Biochemist: The target is a DUF6758 family protein from Nocardioides, possibly one domain of it: MAPDELWRPPEASYTSLTEHLARTAGFPTYLPWPLEPGWRVADFGALGEPGRPRATMIAVHGASPEDGGVAMTVIAEEPGSGLGAHVAGTVHSDPGADIGDRPADARVRVGTSTVPLWALSTHEVAGDLDRSVLAGEAEGRWIWLVLRPASALLMLGSPWHFTDAAGIGAPLVGLPFGGEPPAR

The starting minibinder is: SEEEKKKAREEFKRLFKMYKEAKKKAKESGSKEDKKIAKRLLLLMLKLLEQAGISDPFKIIAS

A model of the two together, with the target as the first chain:
């Protein structure tokens, strides 16, 4: 559990996203971009004091032919923040012990870099059936992907590109919000 | 090659069917070993997509 309260707006909207980005200036909020048609931003938040963030998260929801609804939560965090492990439900709060000692399970683009990711196990027996968790390192921070349901992992067979939302600018005006996550 | 991609798509379909069965078994048994099998199948399928250069896995599953 993170020691500081996670700041999350009561509703995801353009207004609350701009508040989030102002609160987290200088710390990335990695958004899959461009956002595919039918995908929506459902949630976001930050750990730490305004202007001194230690972690960010953003959740996007889409559809799949098989499951109806899928979710991806992207977390960027300073080592030791605990947000990634809290959201993912992993055994260890720091993914460093579980990554980098074998071939990566997936690769994503973060800005101009290719970031290797490794699958992690959750602390509950049912958790590994309900979601897929991957972690890696981007720009000196841990990056986590929490994918629901577990088979949403297969989306990573396609290229995914994450961009710091603060750098997107005017196109964010058209960003769709809402959507319910798939059941846990 | 195109032939290798065709074979990989067919193998992906077979593995997905196995995954669904493994997931059902893991839910019914609750066992750690059955859960590991289901998780391993997903990772194998992801590796297959990467190695074969297949970018639209849900189209394969839907066909």
């Amino acid at each position: 559990m993170a020691p500081d309260e996670l700041w999350r707006p009561p509703e995801a909207s353009y207004t609350s996203l701009t508040e989030h980005l102002a609160r987290t200036a200088g710390f990335p909020t990695y958004l899959p971009w461009p956002l595919e048609p039918g995908w929506r931003v459902a949630d976001f938040g930050a750990l730490g004091e305004p202007g001194r963030p230690r972690a960010t998260m953003i959740a996007v929801h889409g559809a799949s032919p098989e499951d109806g609804g899928v979710a991806m939560t992207v977390i960027a965090e300073e080592p030791g923040s605990g947000l990634g492990a809290h959201v993912a439900g992993t055994v260890h709060s720091d993914p460093g012990a579980d990554i980098g000692d074998r071939p990566a399970d997936a690769r994503v683009r973060v800005g101009t870099s290719t970031v290797p990711l490794w699958a992690l196990s959750t602390h509950e027996v049912a958790g590994d059936l309900d979601r897929s968790v991957l972690a890696g390192e981007a720009e000196g921070r841990w990056i986590w992907l929490v994918l629901r349901p577990a088979s949403a992992l297969l989306m990573l067979g396609s290229p995914w590109h994450f961009t710091d939302a603060a750098g997107i600018g005017a196109p964010l005006v058209g960003l769709p919000f809402g959507g319910e996550p798939p059941a846990r | 090659s195109e032939e290798e991609k065709k074979k990989a798509r067919e193998e992906f379909k077979r593995l997905f069917k196995m995954y669904k069965e493994a997931k059902k078994k893991a839910k019914e048994s609750g066992s750690k070993e059955d859960k590991k099998i289901a998780k391993r199948l997903l990772l194998l399928m992801l590796k297959l997509l990467e190695q074969a250069g297949i970018s639209d896995p849900f189209k394969i599953i839907a066909s």

Structural biologist: All the structures and binding effects we discuss are computed, not measured.

Biochemist: What does A62I do, in the binder's third helix?

Structural biologist: Predicted affinity stays about the same. Ala62 only grazes the target's Pro65, and the larger isoleucine rests against it. The added contact brings no clear benefit, so the starting design remains our reference, the best so far.

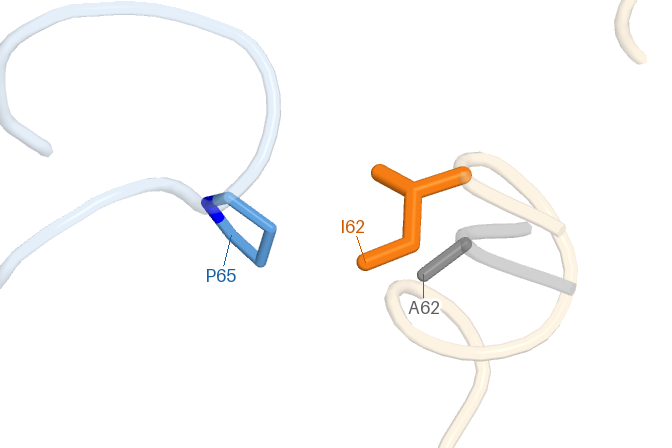
A62I near the target's Pro65, with the old side chain in gray, the new one in orange and target residues in blue. Only one of the repeated predictions is pictured each time, with dashes for its possible hydrogen bonds; the text counts only contacts that most of the models share.

Biochemist: What about K39R with A52G, both in the second helix?

Structural biologist: The pair comes out level in the prediction and is not kept. Lys39 forms a salt bridge with the target's Asp128, whereas arginine lies against the target's Ala119 and hydrogen-bonds to its backbone. Position 52 has no lasting contact either way. Another long, positive side chain seems acceptable at 39.

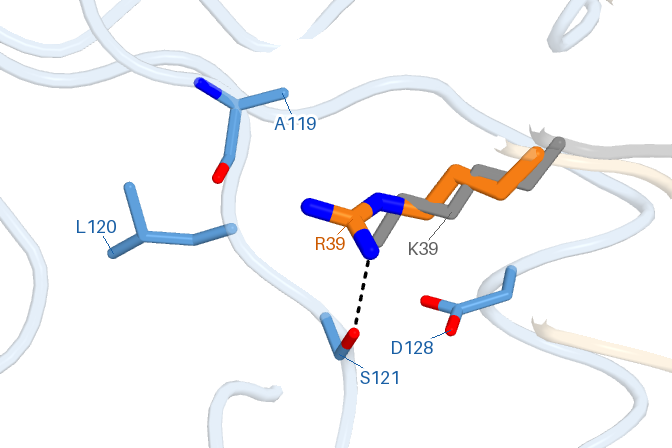
K39R with the target's Ala119, Leu120, Ser121 and Asp128.

Biochemist: And K39Y?

Structural biologist: Predicted binding is far weaker. Tyrosine cannot form the salt bridge to the target's Asp128, and its rigid ring may fit poorly where a flexible chain sat. That is inference, since the mutant has no reliable bound arrangement.

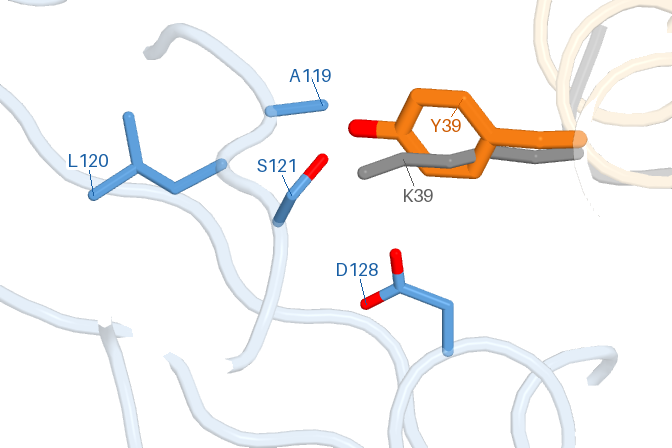
K39Y laid onto the reference's pose, with the target's Ala119, Leu120, Ser121 and Asp128.

Biochemist: How does L42S fare, further along that helix?

Structural biologist: Predicted affinity falls sharply. Leu42 nestles against Ala150, Ser151, Leu153 and Leu154 on a target helix, and serine keeps only Ser151. A small polar group probably leaves this largely hydrophobic patch poorly covered. The binder's Leu49 and Phe58 also lose contacts.

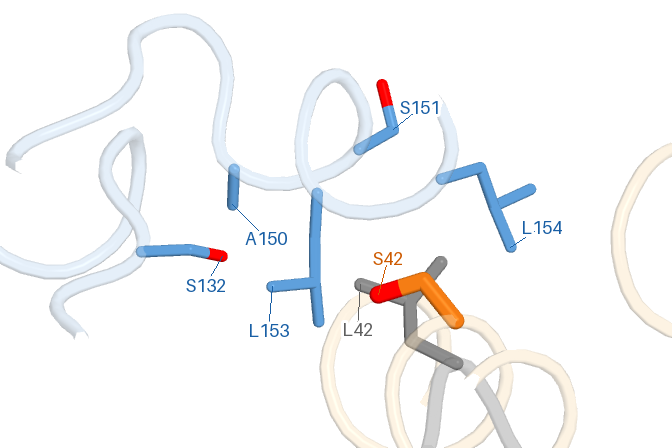
L42S with the target's Ser132, Ala150, Ser151, Leu153 and Leu154.

Biochemist: Suppose we take L42Y, with K27Q in the first helix?

Structural biologist: That mutant comes out far behind in the prediction, with no dependable placement on the target. Lys27 only brushes the target's Leu129, so I suspect the tyrosine, which may be too bulky for Leu42's spot. The two edits cannot be separated, though.

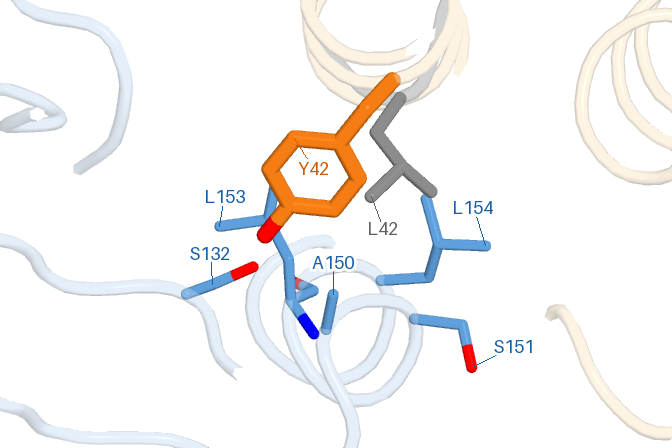
L42Y laid onto the reference's pose, with the target's Ser132, Ala150, Ser151, Leu153 and Leu154.

Biochemist: What happens with Y19W in the first helix and S55K in the loop after the second?

Structural biologist: Predicted affinity rises, and this becomes the reference. Tryptophan sits against the target's Ser151 as tyrosine did, with a broader ring. Lys55 gives up serine's backbone hydrogen bond to the target's Ser158. Elsewhere, the binder's Lys23, Lys39 and Pro57 gain contact with the target's Leu129, Ala119 and Leu154, respectively. The fit may improve overall, but neither edit can take the credit alone.

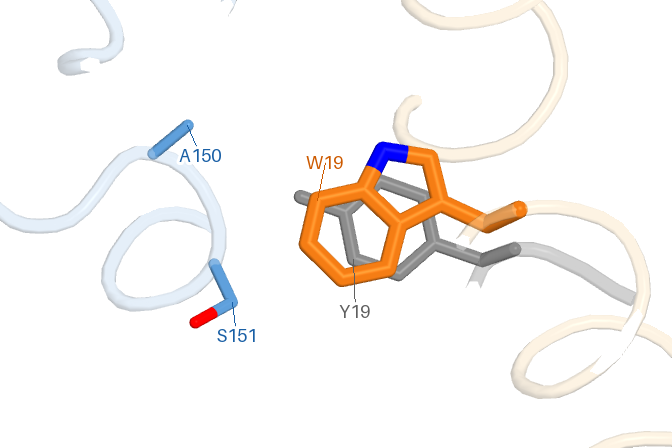
Y19W with the target's Ala150 and Ser151.

Biochemist: What of K36A with K39D, in the second helix?

Structural biologist: Binding is predicted to be weaker. In the new reference, Lys39 lies along the target's Ala119 and hydrogen-bonds to Ser121 and the backbone of Leu120. Aspartate, short and unable to donate those bonds, loses all of this. Position 36 has no stable contact before or after, making K39D the likelier cause.

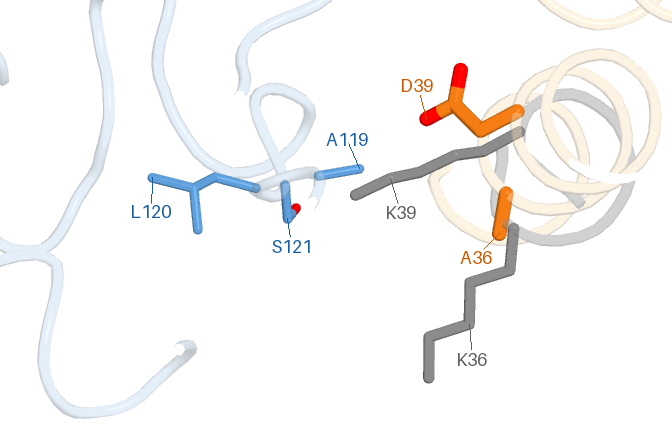
K39D and K36A with the target's Ala119, Leu120 and Ser121.

Biochemist: And K39D paired with F12L, in the first helix?

Structural biologist: Here predicted affinity falls a long way. Asp39 again finds no partner, Leu12 loses phenylalanine's contact with the target's Leu154, and the binder shifts position. The larger drop suggests that the ring's reach matters, though F12L never appears alone.

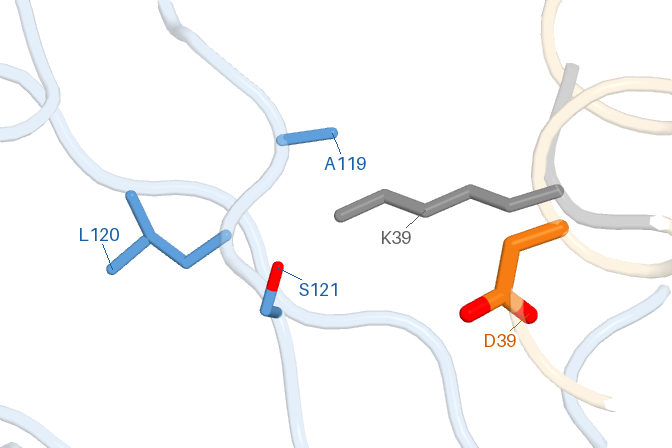
K39D with the target's Ala119, Leu120 and Ser121.

Biochemist: How about A26Y in the first helix and M45A in the second?

Structural biologist: They come out well behind in the prediction. In the reference, Ala26 touches the target's Leu129 and Met45 covers its Leu154. Tyrosine could crowd the first site, and alanine could leave a gap at the second. With no trustworthy model of this complex, either or both may be responsible.

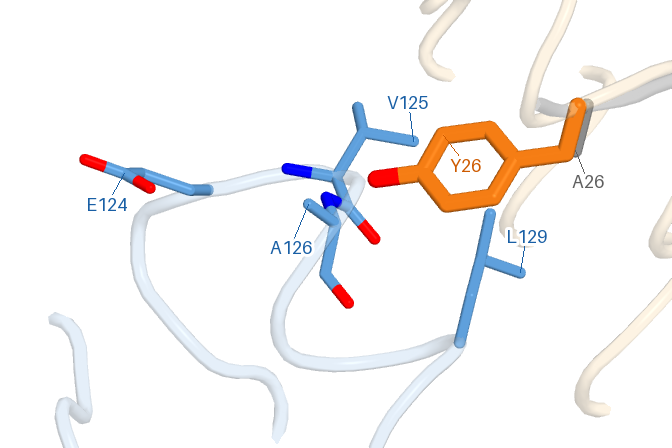
A26Y laid onto the reference's pose, with the target's Glu124, Val125, Ala126 and Leu129.

Biochemist: What do K35A and K36A do together, in the second helix?

Structural biologist: Predicted binding is stronger, so both carry forward into the reference. Ala35 gives up lysine's packing on the target's Val125 and Asp128 and its salt bridge to Asp128, while position 36 still has no steady partner. The binder's Lys32 takes over, touching Val125, pairing with Asp128 and hydrogen-bonding to the backbone of the target's Thr122. Thinning out the lysines may let one settle better, and alanine also favors a helix.

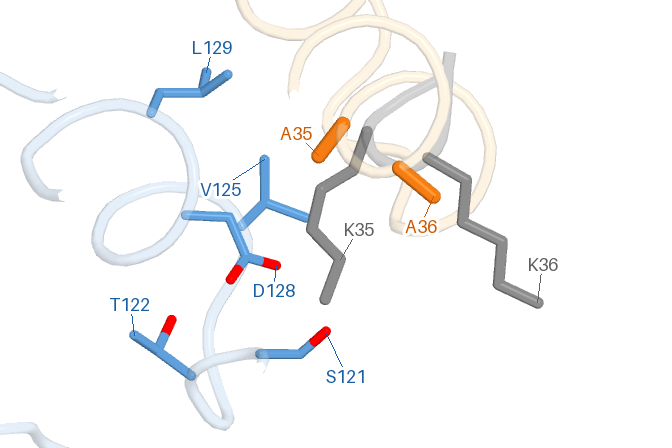
K35A and K36A with the target's Ser121, Thr122, Val125, Asp128 and Leu129.

Biochemist: And K23E in the first helix, with K55E in the loop?

Structural biologist: Predicted affinity falls steeply, and no convincing complex emerges. Lys23 and Lys55 only skim the target's Leu129 and Ser158 in this reference, so those contacts explain little. The target is acidic overall, and reversing two positive charges may cause repulsion.

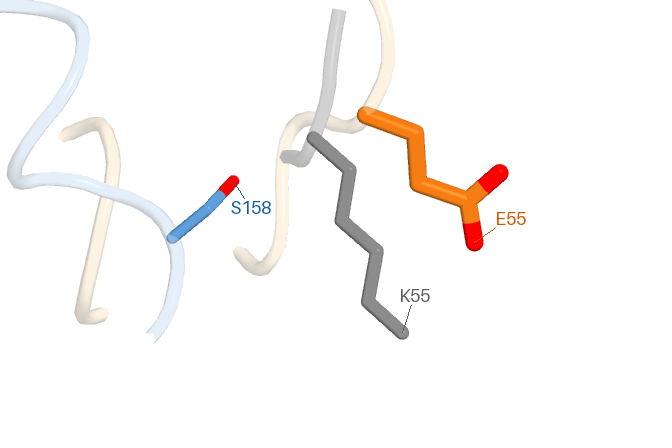
K55E laid onto the reference's pose, with the target's Ser158.

Biochemist: What does L49Q do, late in the second helix?

Structural biologist: It comes out ahead in the prediction and joins the reference. Leu49 leans on the target's Leu154, whereas glutamine hydrogen-bonds to that residue's backbone. Carbonyls near the end of a helix often lack partners, which may be why an amide suits this spot.

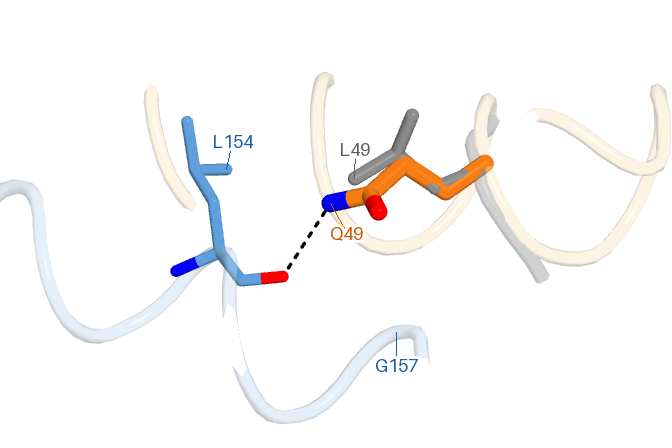
L49Q with the target's Leu154 and Gly157.

Biochemist: What about G30Y and S31V, in the loop between the first two helices?

Structural biologist: There is little change in predicted binding, and the reference stands. Gly30 hardly reaches the target's Val125, while tyrosine lies against Val125 and Ala126 and hydrogen-bonds to Glu124. Position 31 remains marginal. The contacts don't explain the absence of a gain, though losing a flexible loop glycine may carry a cost.

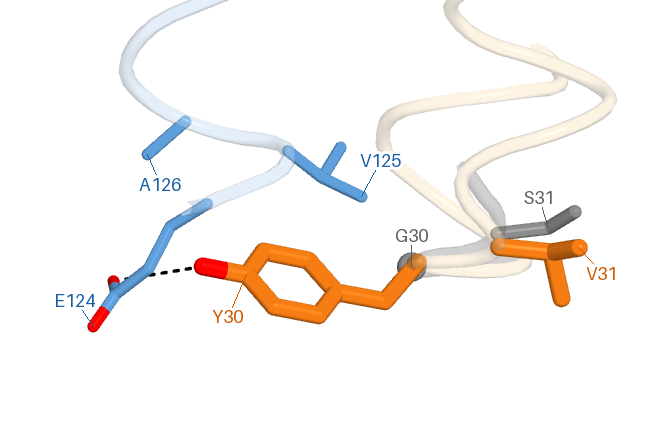
G30Y and S31V with the target's Glu124, Val125 and Ala126.

Biochemist: How does K39S compare, in the second helix?

Structural biologist: Predicted affinity falls. Lysine's hydrogen bonds to the target's Leu120 backbone and Ser121 disappear, and serine only grazes His123. The binder's Lys23 and Ala26 also slip off the target's Leu129. Alongside the other mutants at 39, this suggests a need for length, flexibility and positive charge.

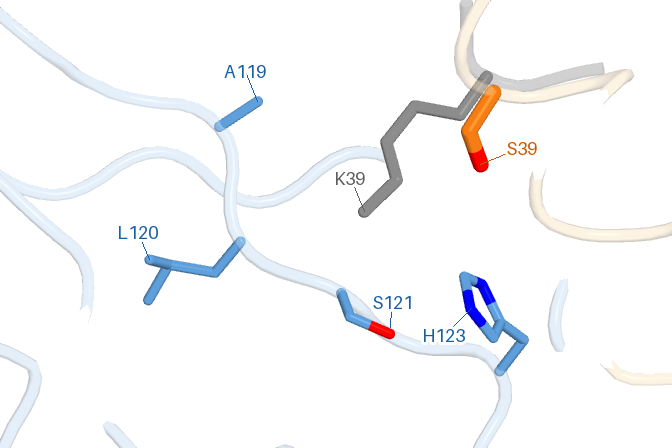
K39S with the target's Ala119, Leu120, Ser121 and His123.

Biochemist: And E50D, near the end of that helix?

Structural biologist: The prediction is essentially a tie, and the reference keeps glutamate. Glu50 forms a salt bridge with the target's Arg107, which the shorter aspartate does not maintain. That pairing apparently contributes little, perhaps because water competes for it.

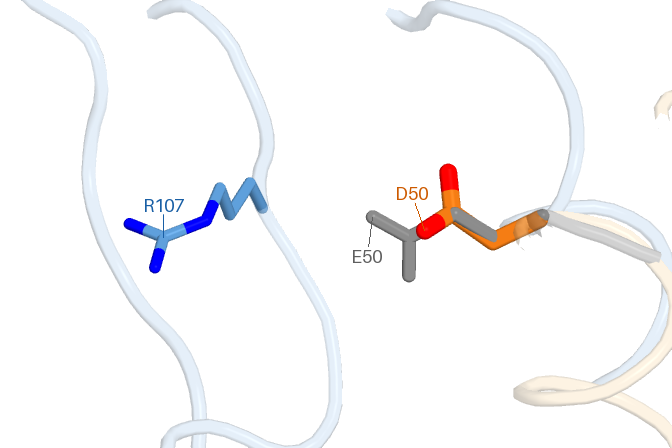
E50D with the target's Arg107.

Biochemist: Which design is best overall?

Structural biologist: The one carrying Y19W, K35A, K36A, L49Q and S55K. Its predicted binding is far stronger than the starting design's, and its interface is modelled with confidence. Its sequence is: SEEEKKKAREEFKRLFKMWKEAKKKAKESGSKEDAAIAKRLLLLMLKLQEQAGIKDPFKIIAS

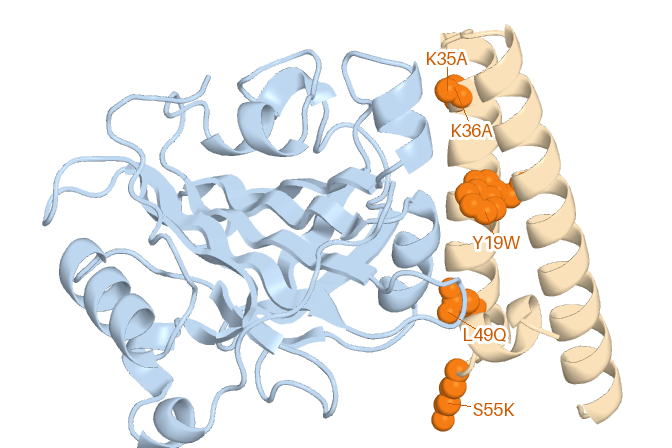
The final complex, with the target in pale blue, the binder in pale orange and side chains that differ from the start as orange spheres.

Biochemist: So what does this target want from a binder?

Structural biologist: The predictions favor hydrophobic cover over the target helix from Ala150 to Gly157, especially Leu154. The binder's Phe12, Leu42, Met45, Pro57 and Phe58 surround that leucine, Leu43 and Leu46 meet the target's Leu153, and Trp19 rests on its Ser151. The binder's Lys23, Ala26 and Lys27 gather around the target's Leu129.

They also favor a few well-placed polar groups on the binder: glutamine at 49 for the Leu154 backbone, a long positive side chain at 39 for the stretch from Ala119 to Ser121, and lysine at 32 for Thr122 and Asp128, with alanines at 35 and 36.

They argue against serine at 42 and tyrosine, serine or aspartate at 39. Less certainly, because the edits come in pairs, they discourage shrinking 12 or 45, putting tyrosine at 26 or 42, and making 23 and 55 acidic. Extra contacts at 30 and 62, and the salt bridge at 50, make little difference to predicted affinity.